# A three-helix minibinder against a Ralstonia DUF7673 domain-containing protein

The starting design was a 65-residue minibinder that laid three helices against the strands and loops of a DUF7673 domain-containing protein from Ralstonia.

Target: MEHLSAFHEGDTDAQRAAEIRAQDENDGLDSLKRLFDLANGSSGQCRHVARFLLGLYNGTRFPFDLTDFRCVDASIFEDMMRVLRMDSRPRAEVHTYFPRGGERFEQLAQDWNLYKTEWEPAGSGFTRRRSAYRLDIEAGVRGETLVWKWSVSRWGGDSKKVASGAAWSAESAKYEIDAWFERGGETPYED

Starting design: MKLSEEEVKPKLAAAIRLLQAFRAENERSPDSPEARRLFQEVLRAVEAAQNNPDFRRYMQRFLRR

Predicted complex (target, then binder):
């Protein structure tokens, strides 16, 4: 209809990109809501959906295994792809689309026991999540020897260090951290 | 078997050199396969030092500082 519109190919390209992004967000948001409802279910597929959502929420804390895509029905897989498309150019983090989204996603992780509980390499040391805490161990040189400095911080917020020490090995640092918890380190809200 | 600090120090010195090699490699190419291999060598060197019964006595001097 508008013959003049053909002369603004650059403007049309920018408008089309914006329209595609808006369409991706609309489609992705509907899929995100369906997936979140599924993740709060109880079937085996629900666990894979929970892992997917938590991976988008925080991939460092909740690594996602791509082979989980093989374990869901085709309609669930298509919803996952729509969410990935939306989140590839996000306007917001996935959890912010939900009332109290941060708390609800953390509860999802607790409900499925998906908090990473194993030590993993990080720099010249190891890191781990335990409940509301981040645990860190780092090798360092002290005089003519090697020591393993450890710390316990609250996860999130300002990450303030609440305990620290030095040990002769990564294993003994893990023991000292465990001992700190046994002596009454802070416990997440319960009871 | 004879136990002495003379046996522990060289093993810890080897572990320190491996740690320094790890740091250099990790600065050049963070988390590279070579950096990860070097860090595994650090862990093995510390484990070897720990097998000496005098290891803990030797380390106490540094951990109390």
């Amino acid at each position: 209809m508008e013959h003049l519109s053909a002369f603004h190919e650059g403007d049309t390209d920018a408008q089309r990109a914006a329209e595609i992004r808006a369409q991706d967000e609309n489609d992705g948001l509907d899929s995100l809501k369906r997936l979140f409802d599924l993740a709060n279910g109880s079937s085996g597929q629900c666990r894979h959906v929970a892992r997917f959502l938590l991976g988008l929420y925080n991939g460092t804390r909740f690594p996602f295994d791509l082979t989980d895509f093989r374990c869901v029905d085709a309609s669930i897989f298509e919803d996952m792809m729509r969410v990935l498309r939306m989140d590839s150019r996000p306007r917001a983090e996935v959890h912010t689309y939900f009332p109290r989204g941060g708390e609800r996603f953390e509860q999802l992780a607790q409900d499925w026991n998906l908090y990473k509980t194993e030590w993993e390499p990080a720099g010249s040391g190891f890191t781990r999540r335990r409940s509301a805490y981040r645990l860190d161990i780092e090798a360092g040189v002290r005089g003519e020897t090697l020591v393993w400095k450890w710390s316990v911080s609250r996860w999130g917020g300002d990450s303030k260090k609440v305990a620290s020490g030095a040990a002769w090995s990564a294993e003994s640092a893990k023991y000292e951290i465990d001992a700190w918890f046994e002596r009454g380190g802070e416990t997440p809200y319960e009871d | 078997m004879k136990l002495s600090e003379e046996e522990v120090k060289p093993k810890l010195a080897a572990a320190i050199r491996l740690l320094q090699a790890f740091r250099a490699e990790n600065e050049r190419s963070p988390d590279s396969p070579e950096a990860r291999r070097l860090f595994q060598e650090v862990l093995r060197a510390v484990e070897a030092a720990q097998n000496n019964p005098d290891f803990r006595r030797y380390m106490q001097r540094f951990l109390r500082r």

Below, residues numbered up to 65 are the binder's, and higher numbers are the target's. Helix 1 ran along A139 to L146 and reached the G123–S124 loop. Helix 2 covered F126 and W148, while helix 3 lay against T145, V147 and W168.

All structures and binding effects here are computational predictions, not measurements. Each variant was built on the best design so far, and its changes were dropped unless described as kept.

## The A139–L146 segment and its surroundings

The first variant changed R to K at position 23, Q to Y at 50 and F to L at 62. R23 had hydrogen-bonded to the A139 backbone, Q50 to S169, and F62, through its backbone, to R142. Predicted affinity fell sharply. Y50 bonded to the W168 backbone, but K23 only grazed the target and L62 made no stable contact. The new bond apparently could not offset losses at both other sites.

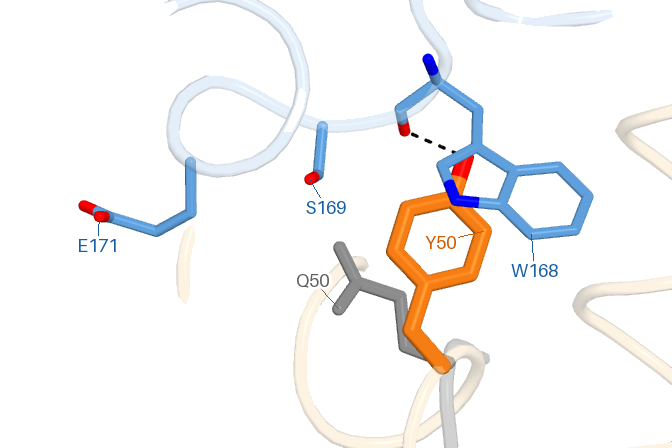
Q to Y at position 50 near W168 and S169, with the old side chain gray, the new one orange and target residues blue. Each close-up shows one of several predicted models, with close polar atoms joined by dashes; some don't hold up in repeat predictions, and the text doesn't count them.

Next came K to Q at position 9, L to W at 12 and L to I at 19. K9 had formed a salt bridge with E144, L12 had brushed T145, and L19 had rested on A139, G140 and L146. The modelled complex showed greatly impaired binding, and the binder could not be placed reliably. Lost charge, added bulk or altered branching could each have contributed.

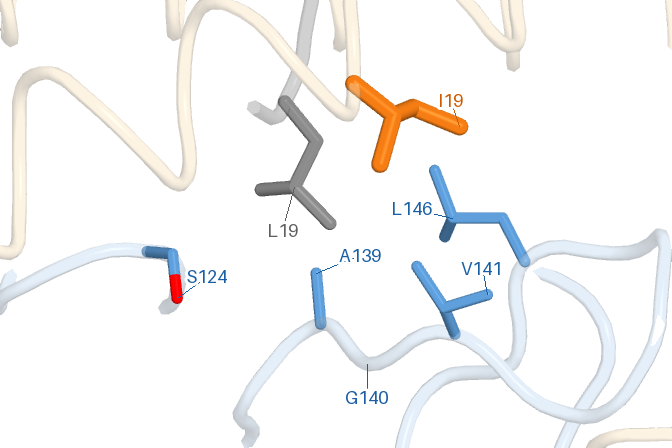
L to I at position 19 near A139, G140 and L146, overlaid on the earlier design's pose.

Another variant paired F to L at position 39 with L to Y at 63. F39 had covered S124 to F126 and W148, and L63 had met V147 and A166 to W168. Predicted binding worsened greatly, leaving the pose uncertain. Leucine may have covered less surface than the ring it replaced, or tyrosine may have crowded its site.

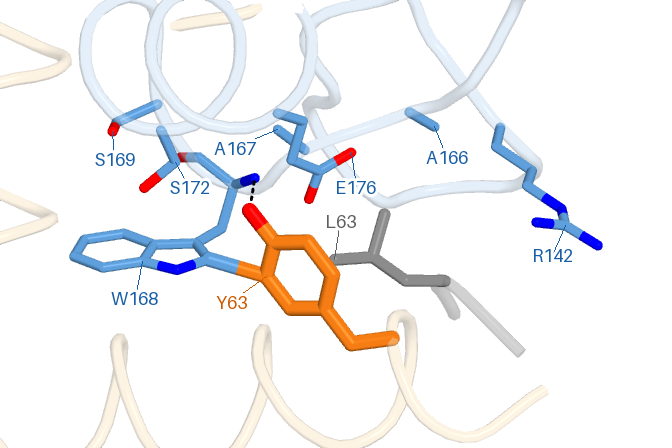
L to Y at position 63 near R142, A166, A167 and W168.

L to Q at position 19 and F to N at 62 replaced nonpolar contacts with A139, G140 and L146, and with T145, respectively. Binding was expected to decrease steeply, and no dependable arrangement emerged. Burying amides without hydrogen-bond partners is costly, which may explain the result.

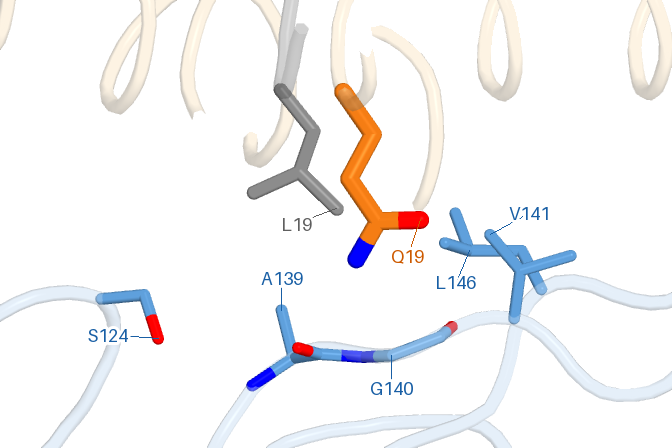
L to Q at position 19 near A139, G140 and L146.

K to N at position 9, L to V at 43 and F to R at 62 altered the residues meeting E144, F126 and W148, and R142 and T145, respectively. Affinity was computed to fall far, with the binder's position unresolved. Valine's shorter reach, the removed salt bridge and a positive charge near R142 were all plausible causes.

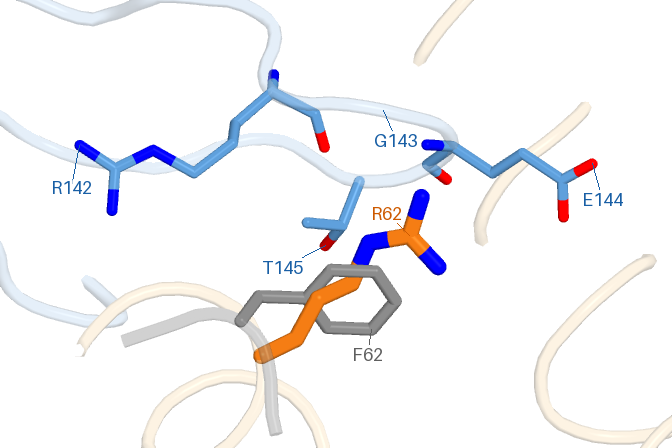
F to R at position 62 near R142 to T145, overlaid on the earlier design's pose.

## The G123–F126 stretch and W168

F to L at position 22 came with Q to E at 60. F22 had lain against G123 and S124, while Q60 had no persistent contact. Predicted binding was essentially unchanged, and the starting design was retained. L22 still touched S124 and E60 stayed off the target, suggesting that this loop did not require an aromatic partner.

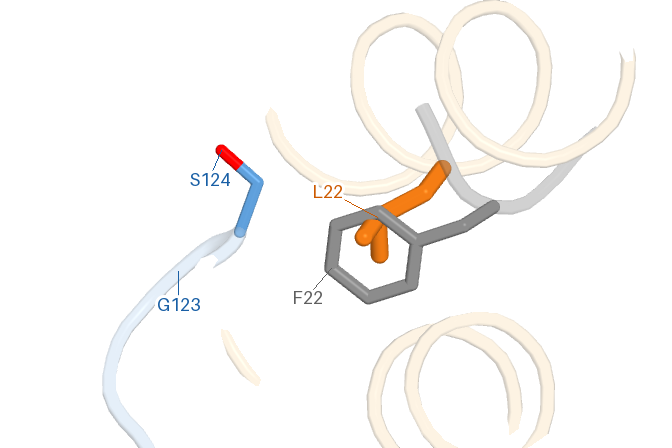
F to L at position 22 beside G123 and S124.

R to Q at position 56 and M to Q at 59 changed two neighbors of W168, with M59 also touching T145. Modelled binding worsened. Both glutamines still met W168, and Q59 hydrogen-bonded to T145. New contacts formed with E144, but F39 left F126, F55 left W168 and L63 left A166. The lost nonpolar packing may have outweighed the gains.

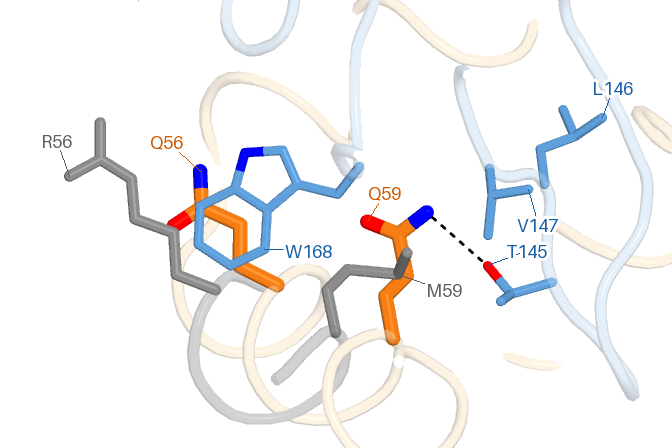
M to Q at position 59 and R to Q at 56 near T145 and W168.

Q to L at position 50 and R to W at 56 also replaced residues touching W168, with Q50 bonded to S169 as well. Binding was expected to drop far below that of the best design so far, and no trustworthy pose was found. Leucine could not supply that bond, and tryptophan may have been too bulky beside W168.

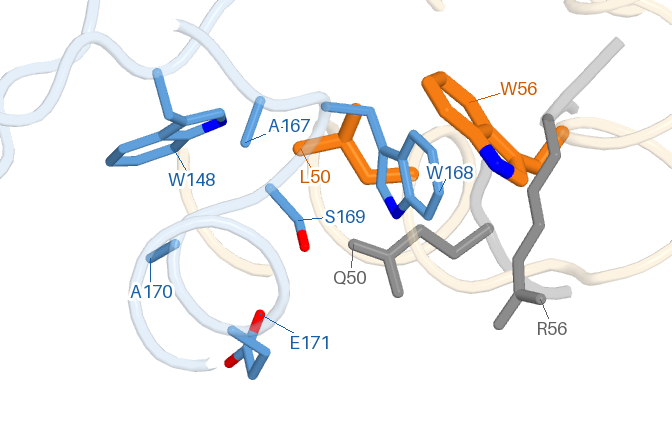
R to W at position 56 and Q to L at 50 near W168 and S169, overlaid on the earlier design's pose.

The next variant changed F to M at position 22, R to F at 23 and F to Y at 39. Both phenylalanines had touched S124, and R23 had bonded to A139. Predicted affinity dropped steeply, and the complex was poorly defined. F23 had no side-chain hydrogen-bond donor, and the Y39 hydroxyl may have lacked room against the target.

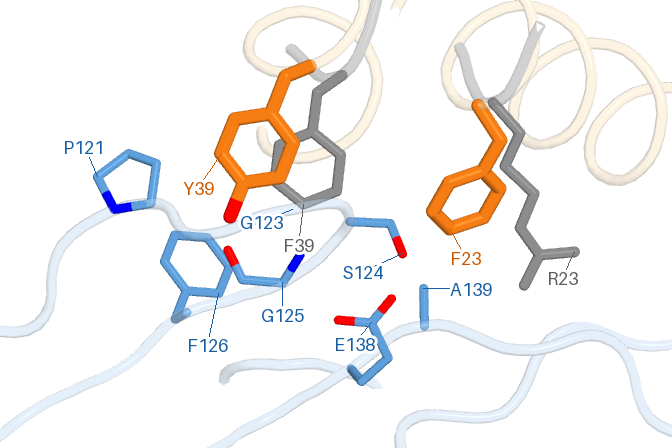
F to Y at position 39 and R to F at 23 near S124, F126 and A139, overlaid on the earlier design's pose.

F to I at position 39 and M to R at 59 replaced the ring covering F126 and W148 and the chain lying on T145 and W168. The computed complex showed severely impaired binding and no settled orientation. Isoleucine lacks a flat face, and arginine may have been too long and charged for its site.

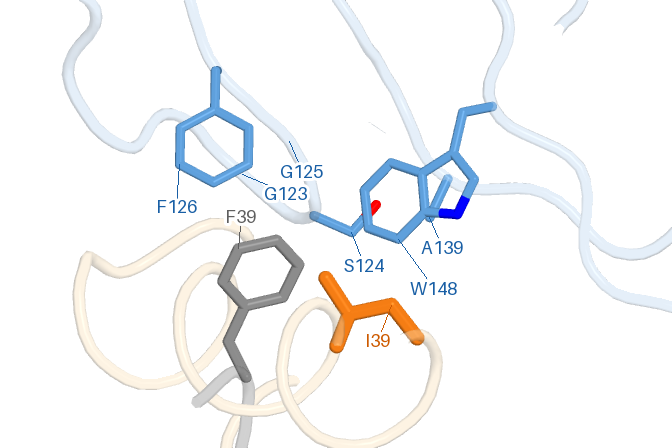
F to I at position 39 near S124, F126 and W148, overlaid on the earlier design's pose.

## Packing around T145 and W148

K to H at position 9, I to K at 16 and F to W at 55 altered contacts with E144, with V141 and T145, and with W168, respectively. Predicted binding became much worse, with no reliable placement. Putting a charge against nonpolar V141 was one likely cost, though the changes could not be separated.

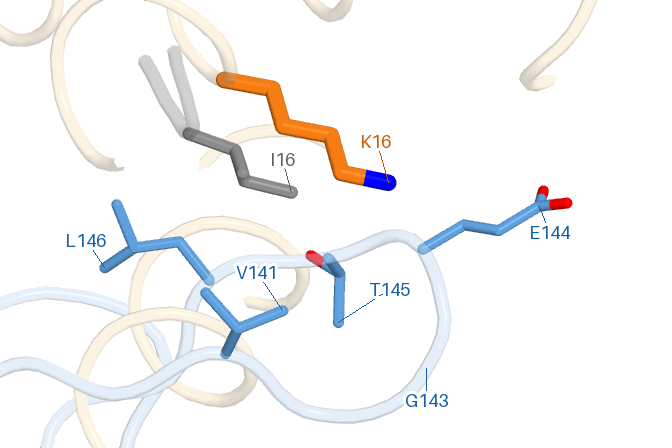
I to K at position 16 near V141, E144 and T145, overlaid on the earlier design's pose.

L to A at position 43, V to Q at 46 and L to I at 63 were tested together. L43 had touched F126 and W148, V46 had touched S169, and L63 had met V147 and A166 to W168. Binding was expected to weaken greatly, and the pose was indeterminate. Alanine probably left the aromatic patch underfilled, and glutamine added polarity nearby.

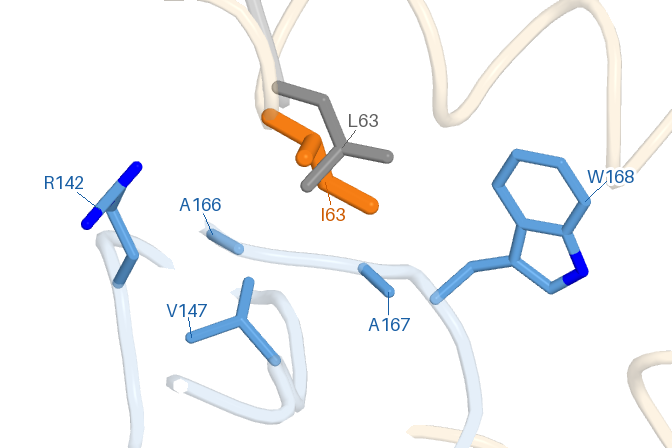
L to I at position 63 near V147, A167 and W168.

L to Q at position 43, V to I at 46 and F to Y at 55 changed the partners of F126 and W148, of S169, and of W168, respectively. Modelled affinity fell markedly, without a credible bound arrangement. As in the other replacements of L43, reduced nonpolar cover of the target's rings may have mattered.

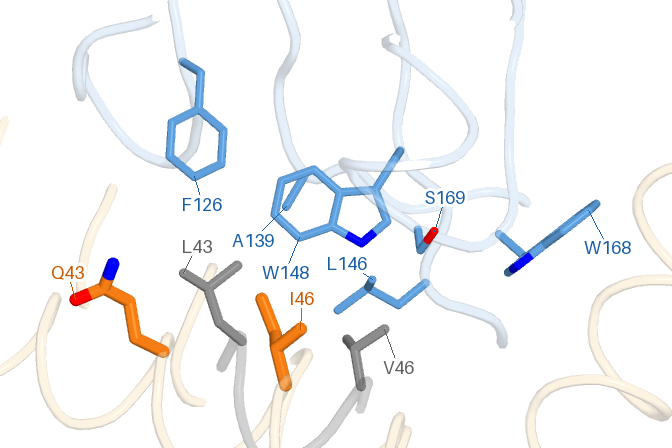
V to I at position 46 and L to Q at 43 near F126, W148 and S169.

V to F at position 42 was paired with M to S at 59. V42 had touched only W148, and M59 had lain on T145 and W168. The predicted complex showed improved binding, and both changes were kept. F42 spanned A139, L146 and W148, while S59 hydrogen-bonded to T145. L12 gained contacts with T145 and L146, and V46 reached W148. Meanwhile, L19 left L146, and F39 and L43 left W148. The larger ring plausibly filled space that valine could not. Neither change was isolated, but the earlier Q59 variant suggested that a bond to T145 was not sufficient.

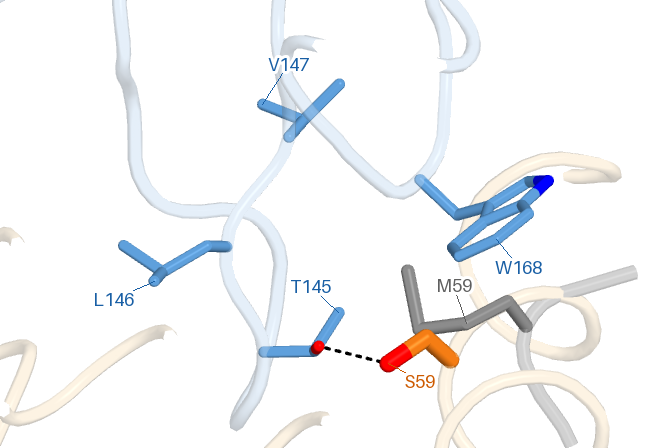
M to S at position 59 near T145 and W168.

V to L at position 8, F to L at 62 and L to V at 63 followed. V8 had no lasting target contact, and F62 now lay on G143 to T145. L63 met V147, A167 and W168, with a backbone bond to R142. Computed binding improved, and all three changes were kept. L8 remained off the target, L62 retained only T145, V63 preserved its predecessor's contacts, and L12 left L146. The contacts did not explain the gain. L62 had also appeared in the first variant, so its effect probably depended on the accompanying changes.

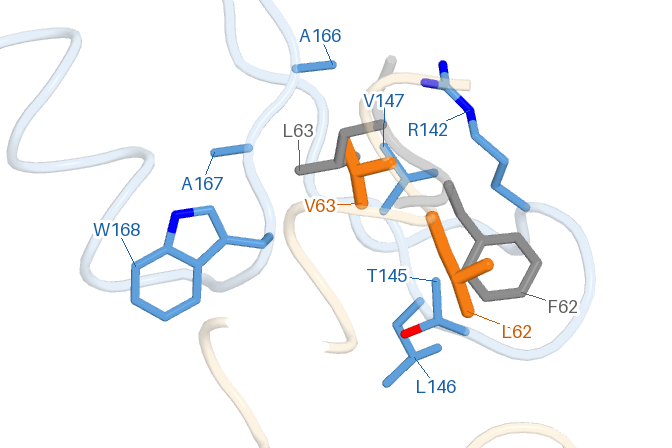
L to V at position 63 and F to L at 62 near R142, T145, V147 and W168.

## Contacts at S124 and A139

F to H at position 22, V to Q at 46 and R to A at 57 were then combined. F22 had rested on G123 and S124, V46 on W148, and R57 had no regular target partner. Binding was expected to fall well below that of the best design so far. H22 hydrogen-bonded to S124 and the G123 backbone, Q46 touched L146 instead of W148, and A57 stayed clear. F39 regained F126 and L43 regained W148. However, helix 3 lost its F55–W168 contact and its Y58–E144 and S59–T145 hydrogen bonds, suggesting that the binder had shifted unfavorably.

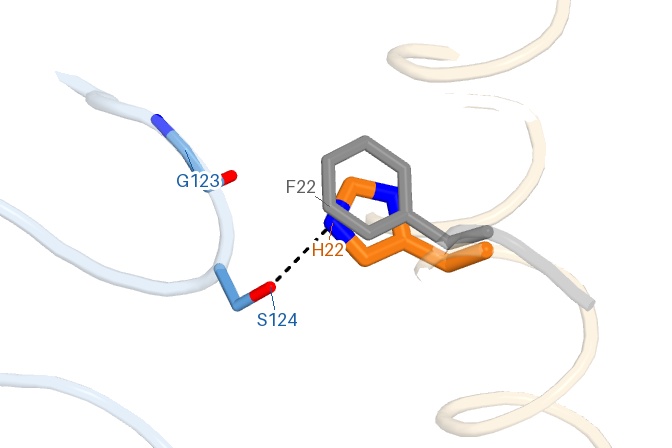
F to H at position 22 beside G123 and S124.

Q to R at position 20, F to H at 22 and R to K at 23 all lay in helix 1. Q20 had made no consistent contact, F22 had covered G123 and S124, and R23 had bonded to the A139 backbone. Predicted affinity fell. R20 skimmed V141, H22 again bonded to the loop, and K23 kept the A139 bond while adding a salt bridge with E138. L12 regained L146, but the V46–W148, F55–W168 and Y58–E144 contacts disappeared. Exposed polar bonds compete with water and may not have repaid those losses.

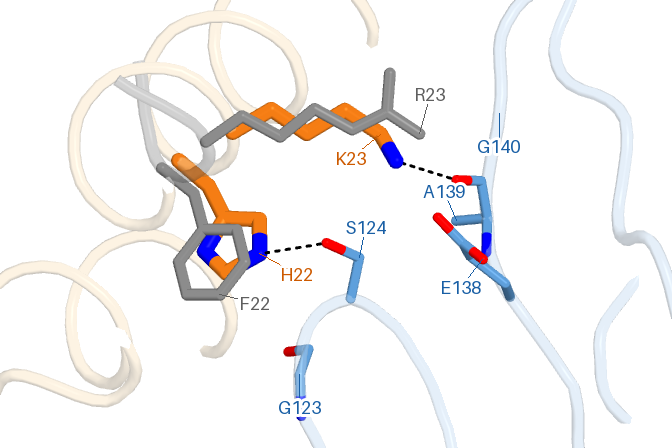
R to K at position 23 and F to H at 22 near G123, S124, E138 and A139.

## The interface as a whole

The best design overall carried L8, F42, S59, L62 and V63. It was predicted to bind far better than the starting design, with a confidently modelled interface.

Final design: MKLSEEELKPKLAAAIRLLQAFRAENERSPDSPEARRLFQEFLRAVEAAQNNPDFRRYSQRLVRR

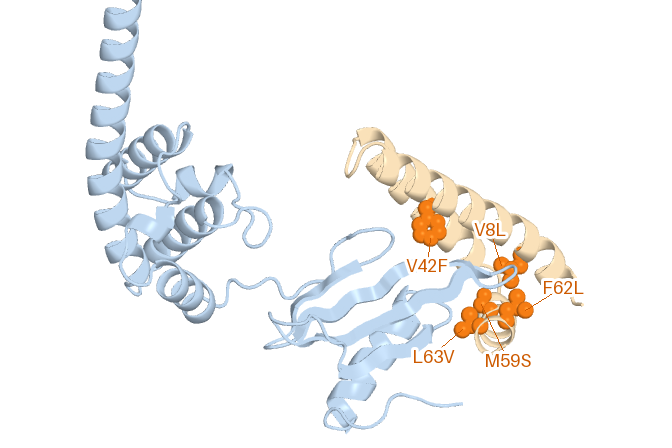
The final complex, with the target pale blue, the binder pale orange and side chains that differ from the start as orange spheres.

The predictions favored a mostly nonpolar binding face. F42 covered A139, L146 and W148, flanked by L43 on F126, V46 on W148 and F39 on S124 and G125. Aliphatic I16 and L19 lined the target from A139 to L146. In helix 3, F55, R56 and Q60 met W168, while the compact L62 and V63 rested on T145 and V147, respectively. Hydrogen bonds ran from R23 to A139, Y58 to E144, S59 to T145 and the V63 backbone to R142. Position 22 tolerated leucine in the starting design.

The predictions disfavored variants with polar or charged side chains at positions 16, 19, 43, 46 or 62, replacements of F39 or F55, or long polar residues at 59. Because changes always came in groups, these preferences remained tentative for any single position. Extra polar bonds at the rim were not favored when packing on W148 and W168 was lost alongside them.